# Mutating a nanobody against an anti-sigma factor antagonist

Target, an anti-sigma factor antagonist from Thermomonosporaceae: MDFDISLLHHDSCTLLRIQGEIDVVSRARFEESMLGVLDAGQAMIVDMRQVTFCDSTGLNAIVSANRRAAERDVPIALVAPPPRVERVFHITGIDQYVPVYGSVREAIGSFGTPP

Starting nanobody: EVQVVESGGGLVQPGGSLRLSCAASGFTTGFSEYIIGWYRQAPGNQHERVAIITFGLFTFYPDSVKGRFTISRDNAKNTGYLQMNSLKSEDTAVYYCAAFDLSDPDNPYWGQGTQVTVSS

Folding the sequences together gives this model.
């Protein structure tokens, strides 16, 4: 599956749908797309259901986007990252700082109800 | 196989500083491909994460140590570091280094630990 990014504009956020492999070749497009949404002041959902591979460069792009979201005071959420990414986030504790959900519905819900 | 070994522990007075090192070897894909973490365990307590650094040098700290502890890494030397400043008696613990492999996340590599004691 070739790497691709599509944007779906929703009333309250932008859904960034990623497919294929996130690696050193595709990382720049992945990161630039995320930062572009966040720099426009838009809440972002990174939908990773069709991501087949994500290496350490992709993981680092996700962490970079999370930092930018905090700087811009806009919400970010990941949906269904590859199991290895989800697992390493859990074991390291990074998931305490980078929100991860199983579905787009859950992610949208998280944006409407601050703790 | 991948090994990590901690050093730099010792006895220090409250308010003092220590620098821990985590020397790593045996990597097939290179040290720079691993997430490095520092954890601690005091007697009777569960392990507590105190610092994480990604290969891209992004860092995460719990509130208990934020502002006092700094994790860093020197990928050319295959070594991670934990600079601990303004130490308190509550920081007394065995400190462990861990290396997390994204390709095999259920099997992180742990060191044997180094004792840090903060006492008057």
């Amino acid at each position: 599956m070739d790497f691709d990014i599509s944007l779906l504009h929703h009333d309250s956020c932008t859904l960034l749908r990623i497919q294929g492999e996130i690696d050193v070749v595709s990382r720049a497009r992945f990161e630039e797309s995320m930062l572009g949404v966040l720099d426009a002041g838009q809440a972002m959902i990174v939908d990773m259901r069709q991501v087949t591979f994500c290496d350490s460069t992709g993981l680092n792009a996700i962490v970079s986007a999370n930092r930018r979201a905090a700087e811009r005071d806009v919400p970010i959420a990941l949906v269904a990252p590859p199991p290895r990414v989800e697992r390493v986030f859990h074991i390291t504790g990074i998931d305490q700082y980078v929100p991860v959900y199983g579905s787009v519905r859950e992610a949208i819900g998280s944006f409407g109800t601050p703790p | 196989e991948v090994q990590v070994v901690e050093s730099g522990g010792g006895l220090v007075q409250p308010g003092g500083s220590l620098r821990l090192s985590c020397a790593a070897s045996g990597f097939t894909t290179g040290f720079s491909e691993y997430i490095i973490g520092w954890y601690r365990q005091a007697p009777g307590n569960q392990h507590e994460r105190v610092a994480i650094i990604t290969f891209g040098l992004f860092t995460f700290y719990p509130d208990s140590v934020k502002g006092r502890f700094t994790i860093s890494r020197d990928n050319a030397k295959n070594t991670g570091y934990l600079q601990m400043n303004s130490l308190k008696s509550e920081d007394t613990a065995v400190y462990y280094c861990a290396a997390f492999d994204l390709s095999d996340p259920d099997n992180p590599y742990w060191g044997q630990g180094t004792q840090v004691t903060v006492s008057s």

All structures and changes in binding described here were computed, and none was checked by experiment. Residues are numbered sequentially along each chain, without an antibody numbering scheme.

The site was mostly helical. The target's Leu59, Val63, Val88, Ile91, Thr92, Ile94 and Tyr97 formed a largely nonpolar surface, accompanied by polar Ser56 and Asn60 and positively charged Arg67, Arg84 and Arg87.

In the starting nanobody, the second binding loop (CDR2) reached target Asn60, Val63, Ile94 and Tyr97, while CDR3 covered the target helix from Arg84 to Thr92. CDR1 and framework Arg49 added further contacts. Each step mutated the best design so far, called the parent, and was judged against it.

## Step 1: G56K/F100N

G56K/F100N was predicted to destabilize the complex greatly, so the parent was kept. The backbone of binder Gly56 had hydrogen-bonded to target Asn60, and Phe100 in CDR3 had rested on target Ile91 and Thr92. A small polar amide is a poor substitute for a ring on such a surface, but the variant had no reliable pose in which to check that explanation.

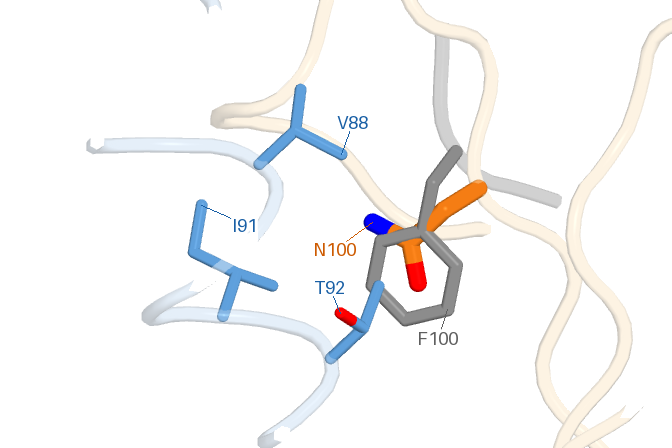
F100N beside target Val88, Ile91 and Thr92, with the old side chain in gray, the new one in orange and target residues in blue. These views use one predicted model apiece and draw its polar contacts as dashes; the text follows the consensus of the predictions, so the two can differ.

## Step 2: F58T/P105Y

A large destabilization was predicted for F58T/P105Y, and the pair was dropped. Binder Phe58 had lain against target Val63, Ser64 and Arg67, and binder Pro105 against target Arg84, Arg87 and Val88. Replacing a compact, rigid proline with tyrosine may have disturbed CDR3, although the new complex could not be modelled with confidence.

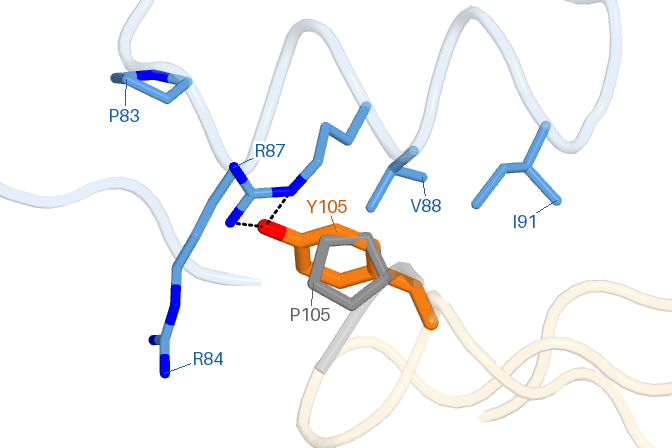
P105Y with target Arg84, Arg87, Val88 and their neighbors.

## Step 3: D101T/S103R

D101T/S103R was predicted to stabilize the complex and became the parent. In CDR3, Asp101 had made no steady contact, and Thr101 only grazed target Val88. Binder Ser103 had brushed target Arg84, whereas Arg103 formed a backbone hydrogen bond to it. A hydrogen bond from binder Glu33 to target Ser56 was lost.

Since the new bond used the backbone, the gain may have reflected a better-seated loop more than the added charge. Neither mutation was tested alone.

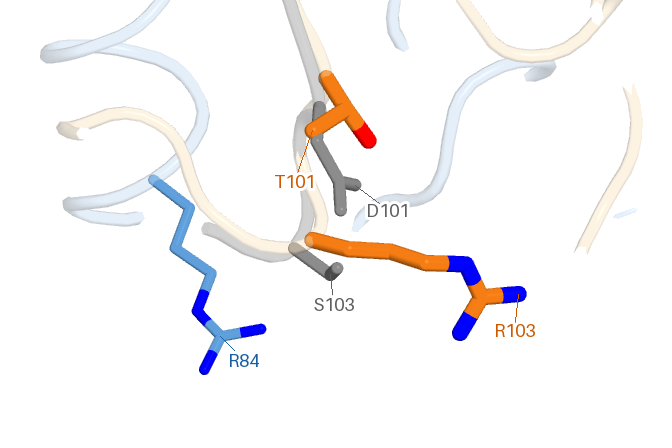
S103R and D101T with target Arg84.

## Step 4: F55D/F58G

The prediction for F55D/F58G was a more stable complex, and both mutations were carried forward. In CDR2, Phe55 had leaned on target Asn60, while Asp55 hydrogen-bonded to both target Ser56 and Asn60. Binder Gly58 gave up the ring's contacts with target Val63, Ser64 and Arg67, keeping only a faint touch on the valine.

A carboxylate can accept hydrogen bonds from hydroxyl and amide groups, so it plausibly suited this polar patch, though removing the binder's Phe58 ring could also have helped.

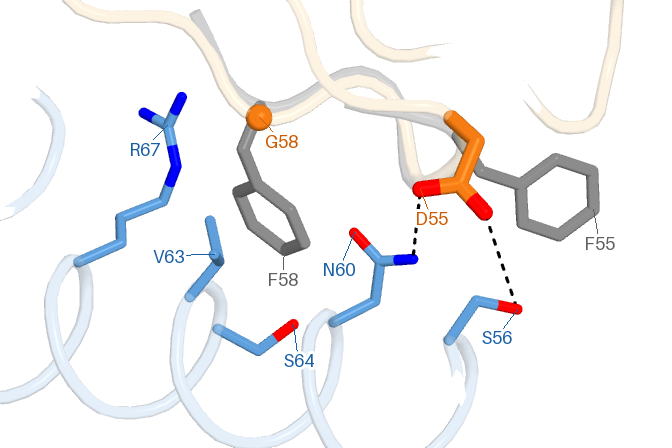
F55D and F58G with target Ser56, Asn60, Val63, Ser64 and Arg67.

## Step 5: G56Y/F60S

G56Y/F60S was expected to destabilize the complex severely and was set aside. In the parent, Gly56 bonded through its backbone to target Asn60, and Phe60 nestled against target Val63, Ile94 and Tyr97. Serine would probably leave that hydrophobic patch uncovered, but no dependable pose emerged to show what either mutation did.

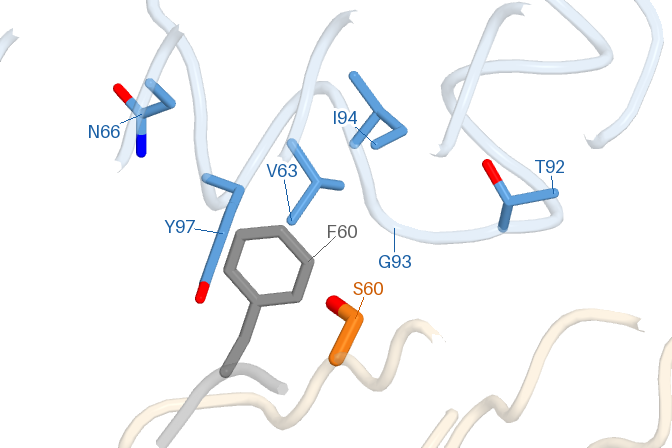
F60S among target residues including Val63, Ile94 and Tyr97.

## Step 6: G56A/L102W

With G56A/L102W, predicted stability fell sharply, and the parent stayed. Binder Ala56 touched target Asn60 without the former backbone hydrogen bond. Binder Trp102 kept the leucine's contacts with target Asp55, Arg84, Val85 and Val88 and added target Ser56 and Leu59.

Elsewhere, binder Tyr39 lost its hydrogen bond to the target Thr92 backbone, binder Asp55 lost its bond to target Ser56, and binder Thr54 left target Val63. The bulky indole may have crowded its neighbors, so that wider contact at one position came at the expense of others.

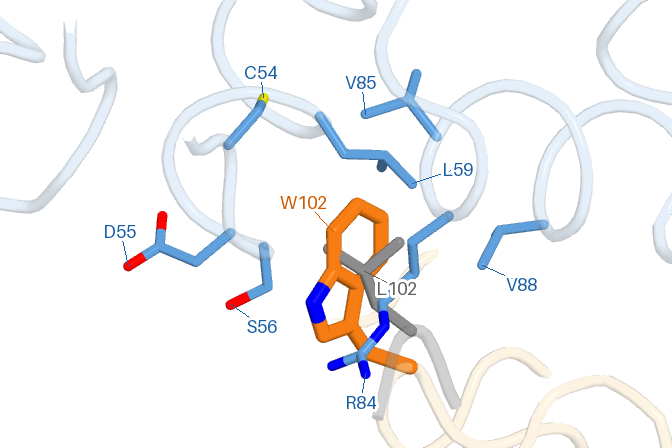
L102W with target residues including Asp55, Ser56, Leu59, Arg84 and Val88.

## Step 7: F60N/D106W

F60N/D106W was predicted to destabilize the complex strongly and was not kept. Binder Asn60 hydrogen-bonded to target Gln96 instead of covering target Val63, Ile94 and Tyr97. Binder Trp106 lay against target Pro83, Arg84 and Arg87, replacing the aspartate's salt bridge to that last arginine.

The nanobody shifted, gaining contacts with target Phe53 and Ile91 while its Ile52 left target Ile94. The new contacts apparently did not make up for losing both a hydrophobic anchor and a charge pair.

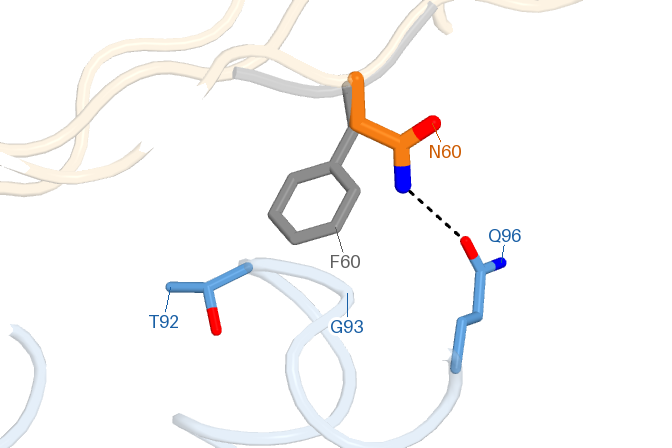
F60N with target Thr92, Gly93 and Gln96, the old binder superimposed on the new pose.

## Step 8: D104G/P105Q

For D104G/P105Q, the computed result was a much less stable complex, leaving the parent in place. Binder Asp104 had no steady partner, and Gly104 only skimmed target Arg87. Binder Gln105 lost the proline's contacts with target Arg84, Arg87 and Val88, and the salt bridge from binder Asp106 disappeared, although a few contacts formed elsewhere. Adding glycine and removing proline both loosen a backbone, which may have unsettled this part of CDR3.

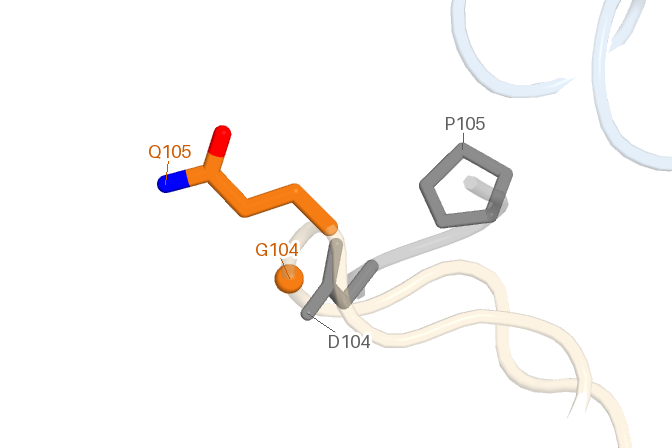
P105Q and D104G, with the old binder superimposed on the new pose.

## Step 9: I52L/T59E

I52L/T59E brought a large predicted destabilization and was discarded. Binder Ile52 had sat against target Thr92 and Ile94, while binder Thr59 scarcely reached target Arg67. Leucine branches differently from isoleucine and might have fitted less well, but without a trustworthy pose the cause remained open.

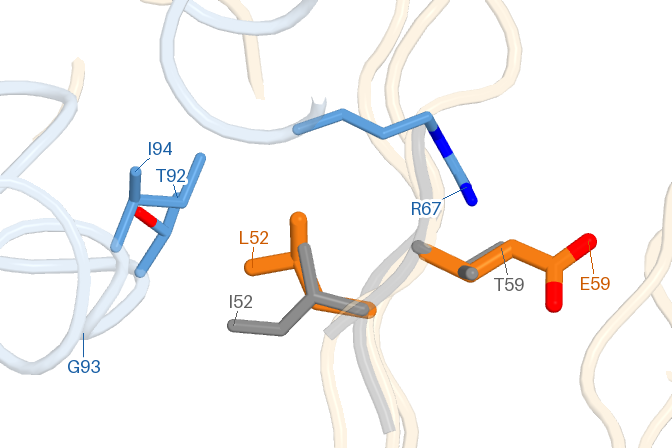
I52L and T59E with target Arg67, Thr92, Gly93 and Ile94, the variant overlaid on the parent's pose.

## Step 10: F60D/D104G

F60D/D104G was computed to destabilize the complex greatly, and the parent was retained. The variant could not be placed reliably. Binder Asp104 had made no lasting contact, so the likelier cause was putting a charge where binder Phe60 had covered target Val63, Ile94 and Tyr97. Burying a carboxylate without a partner is costly, though an effect of the glycine on CDR3 could not be excluded.

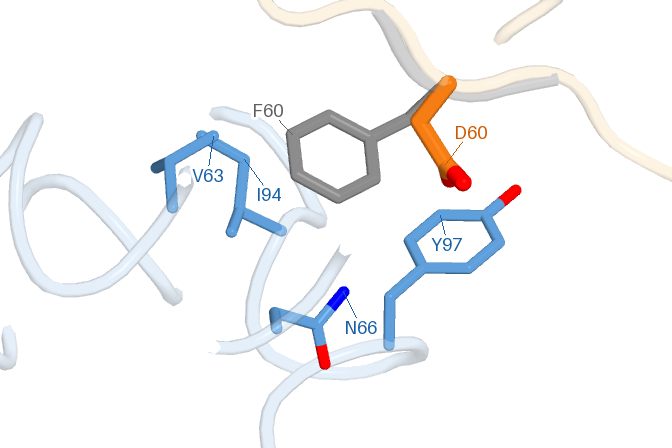
F60D with target Val63, Asn66, Ile94 and Tyr97, the variant overlaid on the parent's pose.

## Step 11: D55A/G58R

Predicted stability dropped steeply with D55A/G58R, so neither mutation was adopted. Binder Ala55 could not make the aspartate's hydrogen bonds to target Ser56 and Asn60. Binder Arg58 reached target Val63 and Arg67, but brought two positive charges close together. Lost polar bonds and repulsion could each have contributed, and a new bond from binder Arg49 to target Gln96 did not rescue the variant.

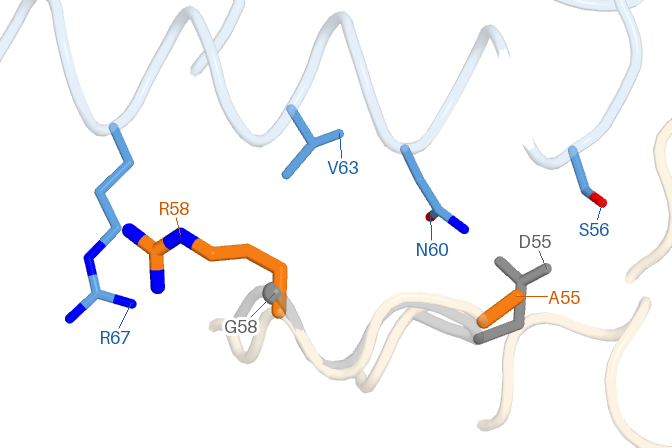
G58R and D55A with target Ser56, Asn60, Val63 and Arg67.

## Step 12: I52L/D55I

I52L/D55I was predicted to leave the complex far less stable, and the parent stood. Binder Leu52 still met target Thr92 but no longer target Ile94. Binder Ile55 touched target Ser56 and Asn60 without hydrogen-bonding to them, and binder Thr54 lost its own bond to that asparagine. The pair seemed to worsen shape fit at one patch and polar matching at the other.

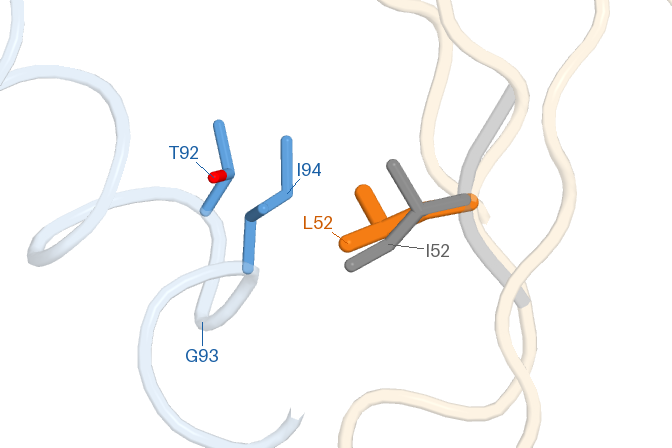
I52L with target Thr92, Gly93 and Ile94.

## Step 13: G30P/G56E

G30P/G56E was predicted to stabilize the complex, making it the new parent. Neither Pro30 in CDR1 nor Glu56 in CDR2 touched the target steadily, and the Gly56 backbone bond to target Asn60 was gone. Binder Ile35 and Thr54 gained contact with target Leu59, and binder Asp55 settled against target Asn60, while binder Tyr39, Thr54 and Asp55 lost hydrogen bonds.

Direct contacts did not explain the gain. The loops may have adjusted toward better nonpolar packing, and the lost hydrogen bonds were evidently dispensable in this setting.

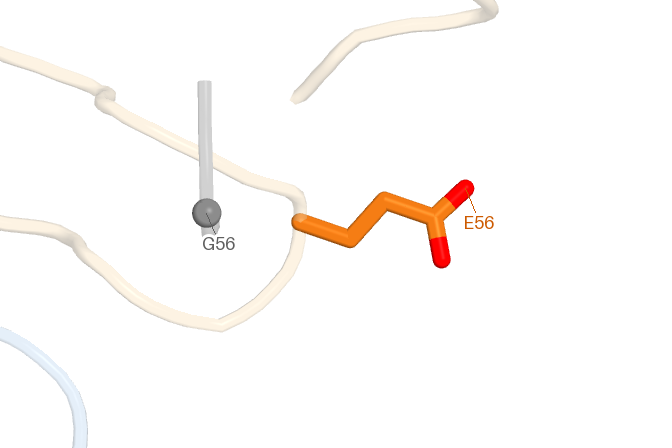
G56E, with the old binder superimposed on the new pose.

## Step 14: T54I/G58P

A strong destabilization was predicted for T54I/G58P, which was not carried forward. Binder Thr54 had contacted target Leu59 and Val63, whereas Ile54 met target Ser56, Leu59, Asn60 and Thr92 and made a backbone hydrogen bond to the asparagine. Binder Pro58 grazed target Arg67 instead of Val63.

The pose moved, and binder Arg49 left target Thr92 to bond with the backbones of target His90 and Ile91. A bulkier, stiffer CDR2 may have pushed the interface out of register.

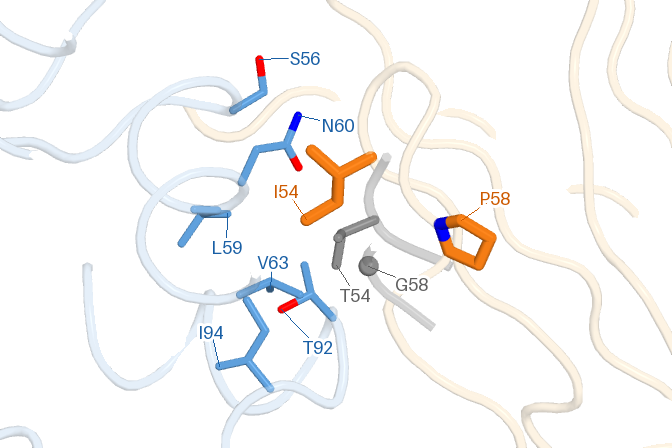
T54I and G58P with target Ser56, Leu59, Asn60, Val63, Thr92 and Ile94.

## Step 15: I52N/Y61M

I52N/Y61M destabilized the modelled complex greatly and was dropped. Binder Ile52 had pressed on target Thr92 and Ile94, and binder Tyr61 had made a backbone hydrogen bond to target Tyr97. Methionine could in principle keep a backbone bond, which made the polar asparagine the likelier problem, but the pose was too uncertain to tell.

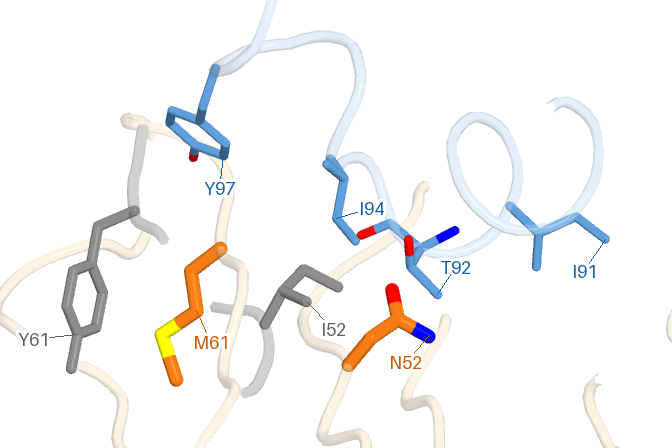
I52N and Y61M with target Ile91, Thr92, Ile94 and Tyr97.

## Step 16: L57G/F60L

L57G/F60L was expected to destabilize the complex by a wide margin, so the parent remained. Binder Gly57 lost the leucine's packing and backbone hydrogen bond with target Arg67. Binder Leu60 kept target Ile94 and Tyr97 but fell short of target Val63 and Val98. Hydrogen bonds to target Ser56 and Asn60 returned, while binder Ile35 and Arg49 lost interactions with target Thr92. Leucine may have been too small to replace the ring, although L57G could have shared the blame.

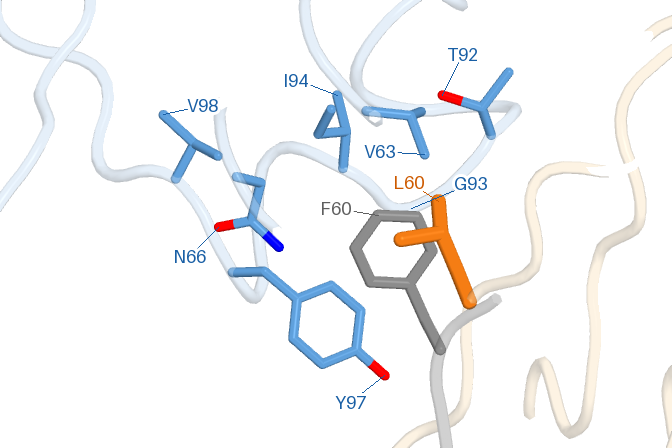
F60L among target residues including Val63, Ile94, Tyr97 and Val98.

## The best design: G30P/F55D/G56E/F58G/D101T/S103R

The best design combined steps 3, 4 and 13, and was predicted to form a far more stable complex than the starting nanobody.

Final sequence: EVQVVESGGGLVQPGGSLRLSCAASGFTTPFSEYIIGWYRQAPGNQHERVAIITDELGTFYPDSVKGRFTISRDNAKNTGYLQMNSLKSEDTAVYYCAAFTLRDPDNPYWGQGTQVTVSS

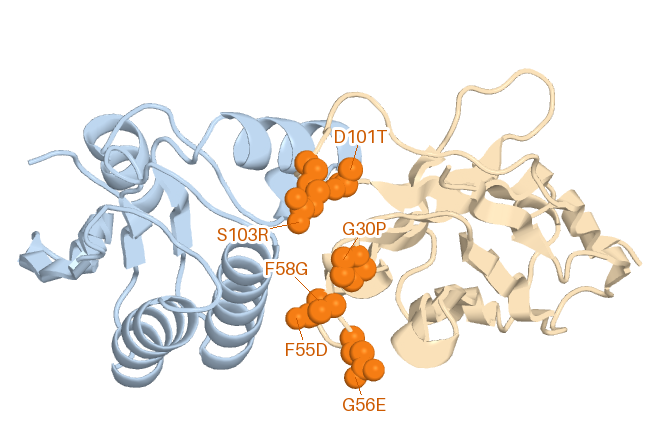
The whole final complex, with the target in pale blue, the binder in pale orange and side chains that differ from the start as orange spheres.

## What this target wants from a binder

The predictions favored a hydrophobic core of well-fitted side chains. Binder Phe60 covered target Val63, Ile94, Tyr97 and Val98, and binder Ile52 met target Thr92 and Ile94. Every variant replacing either fared far worse, although mutations always came in pairs, so individual roles remained inferences. Binder Ile35, Thr54, Phe100 and Leu102 extended the packing across target Leu59, Val88 and Ile91, and framework Arg49 held the target Thr92 backbone.

Around that core, the predictions favored engaging the target's arginines. Binder Pro105 packed against target Arg87 and binder Asp106 formed a salt bridge with it, while the backbones of binder Arg103 and Leu57 bonded to target Arg84 and Arg67, respectively. Beside target Ser56 and Asn60, designs with aspartate at binder position 55 did better than those with nonpolar residues, and glycine fared best at position 58.

The predictions disfavored polar or smaller replacements for the core aromatics, extra bulk at binder positions 54 and 102, loss of binder Pro105, and a positive charge next to target Arg67. Added contacts tended not to help when they displaced the existing packing.